Designing a minibinder against a Bacillota PRD domain-containing protein

The binder covers a largely helical face of its target, a PRD domain-containing protein from Bacillota, where exposed hydrophobic side chains lie among acidic and basic ones. The starting design has 63 residues and lays its first helix across this face, with its second helix at one edge. All structures and binding outcomes here are computed predictions rather than measurements.

Target sequence: MHTTSQALSVNQTLNQQLQSYGYHLRAEDMTALKQSVQHACSAFDLVESDYHILYELIKALAASPYADATRYLPMLHDAIFSYYQLRSLFSWQVNDATILHTLLTFHMQYGTFDKVLIKRCCKQLKIRK

Starting design, the initial lead: MTEEEKAAIIHALQKETVWLVADIYQAKRKPGVGEAEDAALTALKHLVKRTYKRLIEMVENAN

The predicted pose of the binder on its target:
């Protein structure tokens, strides 16, 4: 019972924050993003118990200078995959917040979620360990 | 082969799997990729994961 009610409250809160950027996540968009999380976890043999990281990505990428009405949702899917790639590479050696911060910091600087960006993240995460 | 050597090889194989899976993901997102090519890349992902799993098992069972 709490899960369904809590999920609706989270979606409303997220969309309230997104309104100032001109973004809105429909219920089907949120379902697809959660499926993207499960797909990335399956691809990298990871298990995810909640959607905390997804919600942080939704909020952070709304402020990305590289996002717009057509790029925001695809960018979220790319960020999800990139985050879980990094989590798999560091296999519980680095906490979630550090991985997320590193990914977002380099995204804000370079505007991508490509292999070069992931390599930059890896170099930084090996140093910070 | 020592257990330390086995562990080092297994970790390298696991990391290579992650990079190959990610390379396949990026390839599927390139412009001009159609349904047939996308399906072939998905099959390649499964082949990579199966092959590296077998390699890891061979290392685990090595003397």
């Amino acid at each position: 019972m709490h899960t369904t009610s809590q999920a609706l409250s989270v979606n409303q809160t997220l969309n309230q924050q997104l309104q100032s950027y001109g973004y809105h996540l429909r219920a089907e968009d949120m379902t697809a993003l959660k499926q993207s999380v499960q797909h990335a976890c399956s691809a990298f043999d990871l298990v995810e118990s909640d959607y905390h990281i997804l919600y942080e990505l939704i909020k952070a990428l709304a402020a990305s200078p590289y996002a717009d009405a057509t790029r925001y949702l695809p960018m979220l899917h790319d960020a999800i995959f990139s985050y879980y790639q990094l989590r798999s590479l560091f296999s519980w050696q680095v906490n979630d917040a550090t991985i997320l911060h590193t990914l977002l910091t380099f995204h804000m600087q370079y505007g991508t979620f490509d292999k070069v960006l992931i390599k930059r993240c890896c170099k930084q995460l090996k140093i910070r360990k | 082969m020592t257990e330390e050597e086995k562990a080092a090889i297994i970790h390298a194989l696991q990391k290579e799997t992650v990079w190959l899976v990610a390379d396949i993901y990026q390839a599927k997102r390139k412009p001009g990729v159609g349904e047939a090519e996308d399906a072939a890349l998905t099959a390649l992902k499964h082949l990579v994961k199966r092959t590296y799993k077998r390699l890891i098992e061979m290392v685990e069972n090595a003397n």

Mutant 1. Relative to the current lead, changing binder Val21 to Lys seems to disfavor complex formation in the model. Valine rests against target Ala43 and Phe44, whereas lysine keeps Phe44, leaves Ala43 and forms a salt bridge with Asp45. A few contacts appear elsewhere, but binder Arg29 loses its salt bridge to target Asp78, among other losses. The new charge pair apparently does not pay for the disturbance.

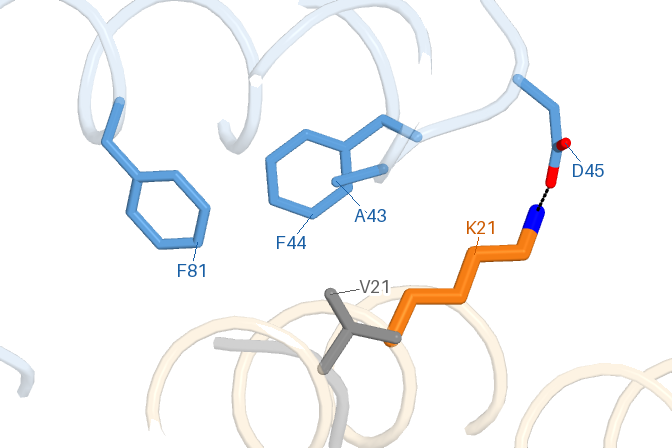
Binder Val21 to Lys near target Ala43, Phe44 and Asp45, with the old side chain gray, the new one orange and target residues blue. Each close-up shows one of several predicted models, with close polar atoms joined by dashes; a bond that most other predictions lack is treated as absent in the text.

Mutant 2. What is modeled here is Asp23 to Glu, and it appears to impair binding severely. Both acids form a salt bridge with target Lys115, and glutamate also lies against that side chain, so the contacts do not explain a loss this large.

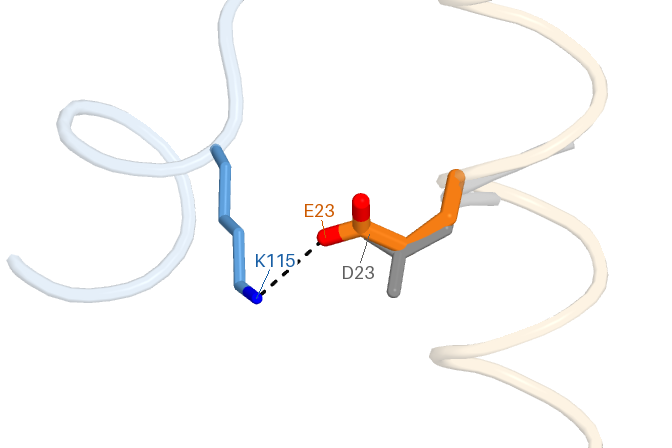
Binder Asp23 to Glu beside target Lys115.

Mutant 3. For Ala22 to Leu, predicted affinity declines sharply. Alanine sits against target Gln85 in the middle of the interface, and with leucine the binder has no reliable placement. A bulky, branched side chain may not fit between the helices.

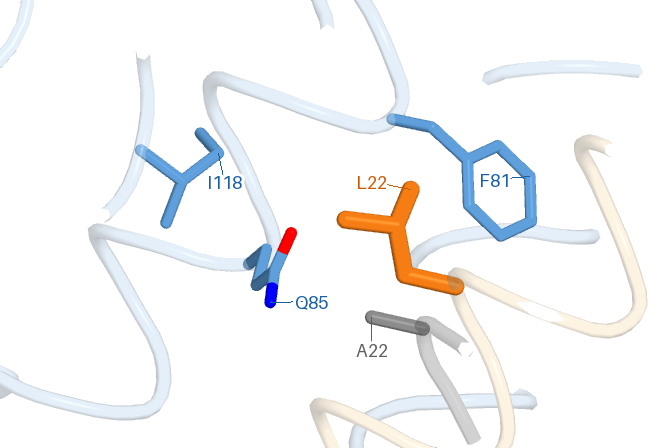
Binder Ala22 to Leu near target Phe81, Gln85 and Ile118.

Mutant 4. Asp23 to Tyr seems to strongly disfavor the predicted complex. A neutral ring cannot keep the salt bridge to target Lys115, and no convincing bound arrangement emerges. Since glutamate also fares badly, length may matter here as well as charge.

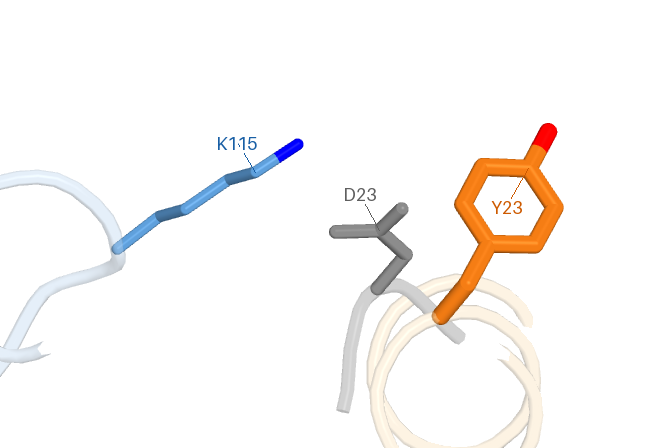
Binder Asp23 to Tyr beside target Lys115.

Mutant 5. Modeled together, Lys15 to Ala, Val18 to Ala and Lys45 to Arg appear to impair binding. Position 15 now only grazes target Leu89, position 18 keeps Phe44 and Leu89 but loses Ser88, and position 45 gives up a faint contact with His39. Thinner coverage of the hydrophobic patch is a plausible cause, though the three effects cannot be separated.

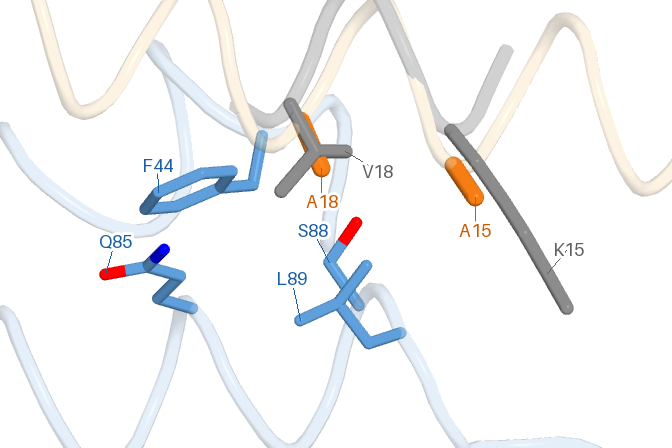
Binder Val18 to Ala and Lys15 to Ala near target Phe44, Ser88 and Leu89.

Mutant 6. For Val18 to Tyr, predicted affinity holds about steady. Tyrosine retains target Phe44 and Ser88, lets go of Leu89, and hydrogen bonds to Asp45 and the Phe44 backbone. The polar gains may simply offset the hydrophobic loss. The starting design remains the current lead.

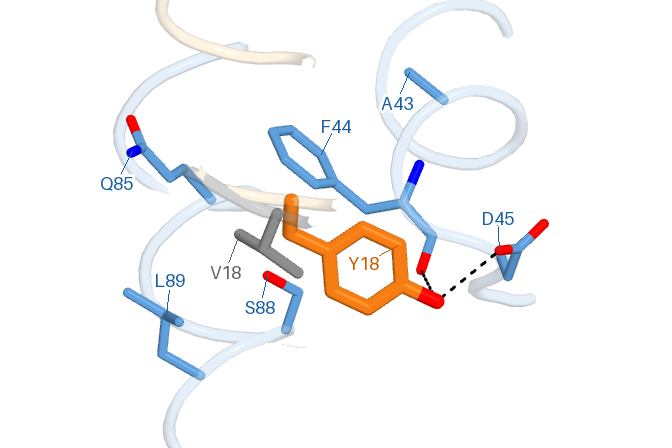
Binder Val18 to Tyr among target Phe44, Asp45, Ser88 and Leu89.

Mutant 7. Val18 to Ser, Ala22 to Met and Gln26 to Trp together seem to favor complex formation in the model. Serine gives up target Phe44 but hydrogen bonds to Ser88 and keeps Leu89, while methionine reaches Phe44 and Phe81 as well as Gln85. Where glutamine only brushed Phe113, tryptophan spreads over Asp78, Phe113 and Asp114, probably burying more surface. Binder Tyr25 also gains a hydrogen bond to the target His77 backbone. No one change can be credited, and all three enter the current lead.

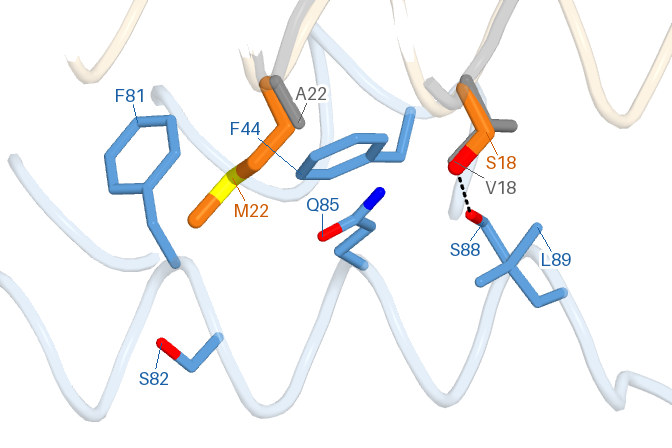
Binder Val18 to Ser and Ala22 to Met near target Phe44, Phe81, Gln85, Ser88 and Leu89.

Mutant 8. The next change modeled is Ser18 to Gly, which appears to impair binding greatly. Glycine has no side chain to bond with target Ser88 or touch Leu89, and the binder's position becomes uncertain. Its flexibility may also destabilize the first helix.

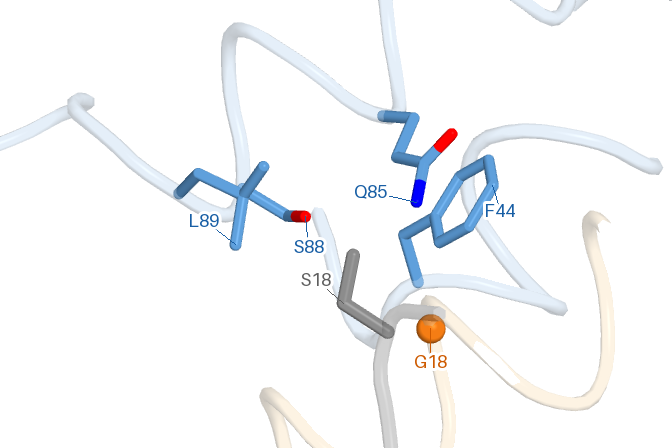
Binder Ser18 to Gly near target Ser88 and Leu89.

Mutant 9. For Tyr25 to Lys, computed affinity falls steeply. Tyrosine lies against target Asp78 and Phe81 and hydrogen bonds to Asp78 and the His77 backbone. Lysine could in principle pair with the acid, yet no dependable complex results, suggesting that a positive charge cannot replace the ring and its hydroxyl.

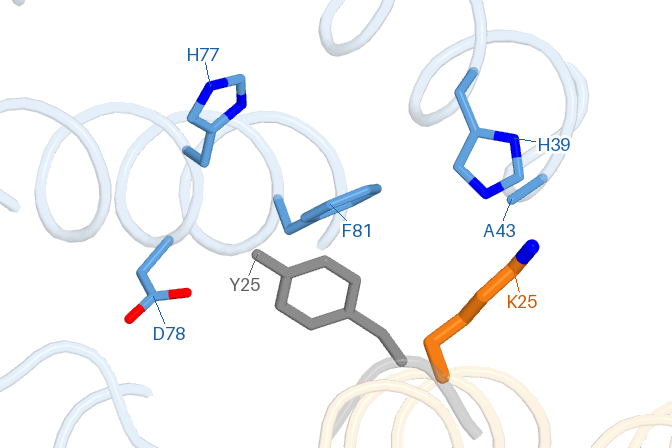
Binder Tyr25 to Lys near target His77, Asp78 and Phe81.

Mutant 10. Combining Tyr25 to Ser, Trp26 to Phe and Lys45 to Val seems to heavily disfavor the predicted complex. The model cannot settle on a placement. Position 45 had only slight contact with target Ala43, so the likelier cause is shrinking the two aromatics that cover Asp78, Phe81 and Phe113.

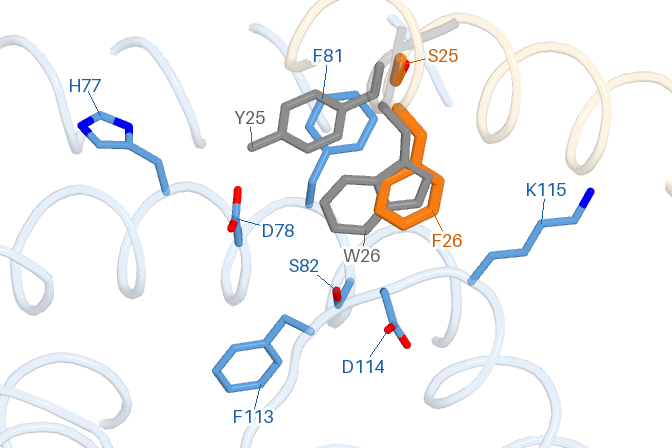
Binder Trp26 to Phe and Tyr25 to Ser near target Asp78, Phe81 and Phe113.

Mutant 11. Lys15 to Met, Val21 to Thr and Tyr25 to Lys, modeled together, appear to impair binding severely. Methionine removes a positive charge near target Lys126, and threonine puts a hydroxyl where valine met Ala43 and Phe44, but the resulting complex is too uncertain to read. Lys25 alone does similar damage, so little can be learned about the other two.

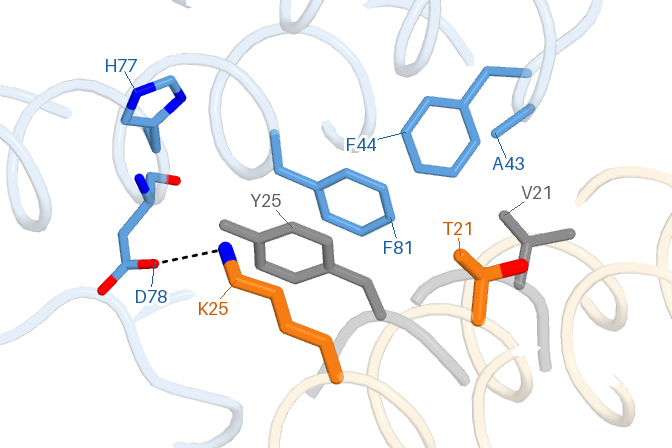
Binder Tyr25 to Lys and Val21 to Thr near target Ala43, Phe44, Asp78 and Phe81.

Mutant 12. With Trp19 to Tyr, Arg29 to Tyr and Lys49 to Leu, predicted affinity drops sharply. In the current lead, Trp19 spans target Gln85, Leu89, Lys115, Ile118 and Lys119, while Arg29 and Lys49 pair with Asp78 and Asp45. The mutant shrinks that ring, removes both charges and has no well-defined docking. Any of these losses could be responsible.

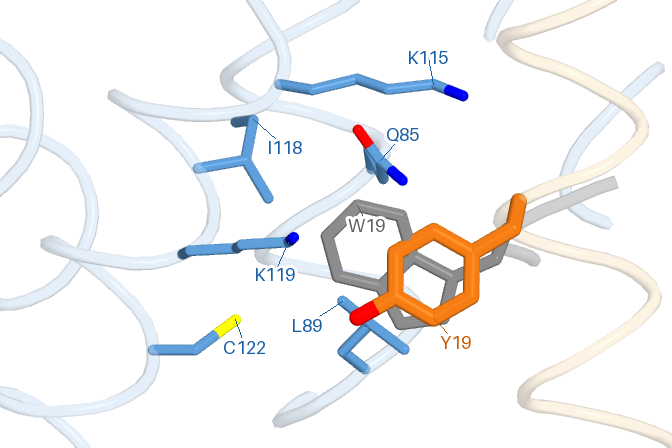
Binder Trp19 to Tyr among target Leu89, Lys115, Ile118 and Lys119.

Mutant 13. Relative to the current lead, Met22 to Ala seems to favor the predicted complex. Alanine touches only target Phe81, where methionine also reached Phe44 and Gln85. Binder Ser18 now meets Phe44, and Val21 leaves Ala43. Taken with the leucine result, this suggests a tight space that tolerates flexible methionine but suits a methyl group better. Ala22 is carried forward, alongside Ser18 and Trp26.

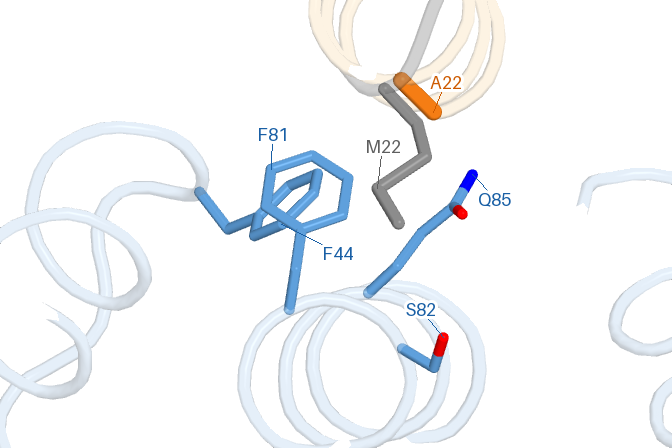
Binder Met22 to Ala near target Phe44, Phe81 and Gln85.

Mutant 14. What is modeled next is Trp26 to Arg, Lys30 to Arg and Ala39 to Arg, and binding appears much weaker. Arg26 abandons target Asp78, Phe113 and Asp114, instead hydrogen bonding to Gln85 and lying beside Lys115, a like charge. Binder Arg29 also loses its bond to the target Pro74 backbone. Positions 30 and 39 make no lasting contact before or after, which points to the lost tryptophan without isolating it.

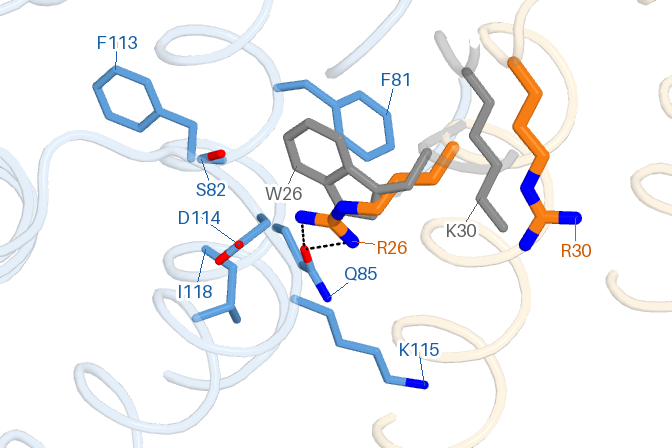
Binder Trp26 to Arg and Lys30 to Arg, with target Gln85, Phe113, Asp114 and Lys115.

Mutant 15. For Lys15 to Thr, Ser18 to Ile and Lys45 to Tyr together, predicted affinity improves. Threonine removes the like charge near target Lys126 and lightly touches Leu89. Isoleucine fills the space among Phe44, Gln85, Ser88 and Leu89, where serine met only Phe44. Tyr45, on the second helix, gains a contact with target Ala43. Better hydrophobic coverage and less repulsion may both contribute, and all three changes join the current lead.

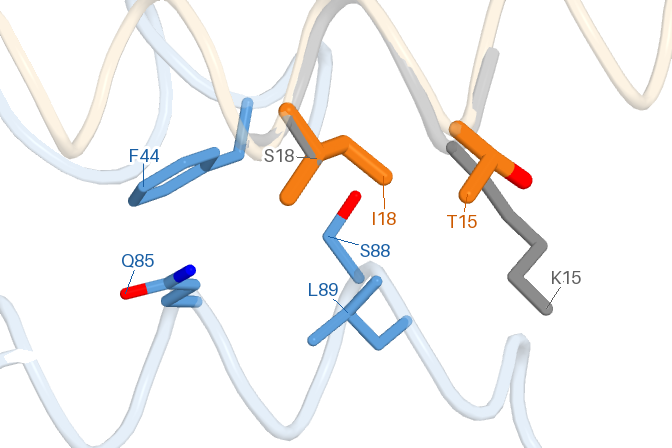
Binder Ser18 to Ile and Lys15 to Thr near target Phe44, Gln85, Ser88 and Leu89.

Mutant 16. Ile18 to Gly, Val21 to Ile and Tyr25 to Ala seem to strongly disfavor complex formation in the model, which finds no trustworthy arrangement. The mutant strips away the side chains covering target Leu89 and Phe81, at two positions already sensitive to change. That probably masks any effect of the larger residue 21 beside Phe44.

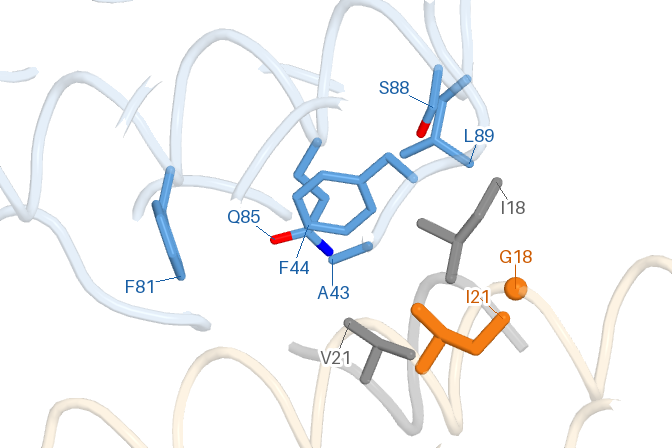
Binder Ile18 to Gly and Val21 to Ile near target Phe44, Phe81 and Leu89.

Mutant 17. Modeled together, Tyr25 to Phe, Arg29 to Lys and Tyr45 to Gln appear to impair binding. Phenylalanine keeps target Phe81 but loses Asp78, having no hydroxyl to bond with it. Lysine preserves the Asp78 salt bridge but not the bond to the Pro74 backbone, and glutamine only skims Ala43. These small losses plausibly add up.

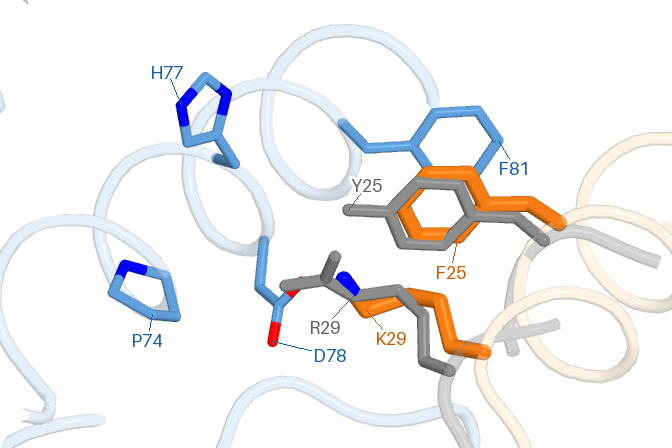
Binder Tyr25 to Phe and Arg29 to Lys near target Pro74, Asp78 and Phe81.

The best design overall is mutant 15, which differs from the start by Lys15 to Thr, Val18 to Ile, Gln26 to Trp and Lys45 to Tyr. It is predicted to bind far better than the starting design, with a confidently modeled interface.

Final design: MTEEEKAAIIHALQTETIWLVADIYWAKRKPGVGEAEDAALTALYHLVKRTYKRLIEMVENAN

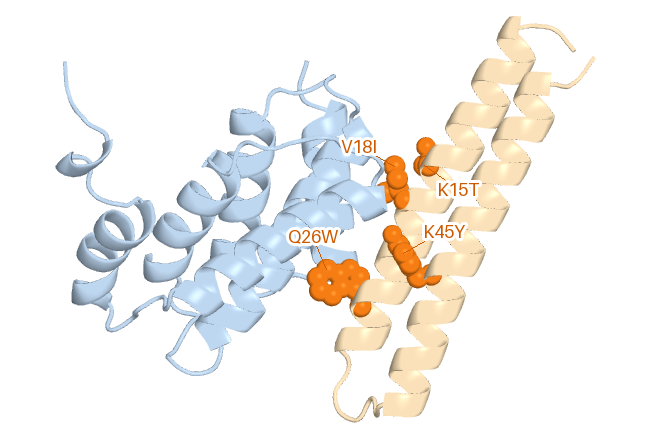
The final complex, with the target pale blue, the binder pale orange and side chains that differ from the start as orange spheres.

The predictions favor a first helix that covers the target's hydrophobic patches. The best design uses Ile18 and Val21 at target Phe44, with Ile18 also reaching Leu89, a small Ala22 against Phe81, and broad rings in Trp19 over Leu89 and Ile118 and Trp26 over Phe113. Tyr25 supplies both a ring for target Phe81 and a hydroxyl for Asp78. Around this core, the predictions favor a short acid at 23 for target Lys115, arginine at 29 for Asp78 and lysine at 49 for Asp45, with a neutral residue at 15 and tyrosine at 45. Support for positions 15, 19, 26, 29, 45 and 49 comes only from combined changes. The clearest things to avoid are glycine at 18, lysine at 21 or 25, bulk at 22 and a larger residue at 23, even when the swap promises an extra contact.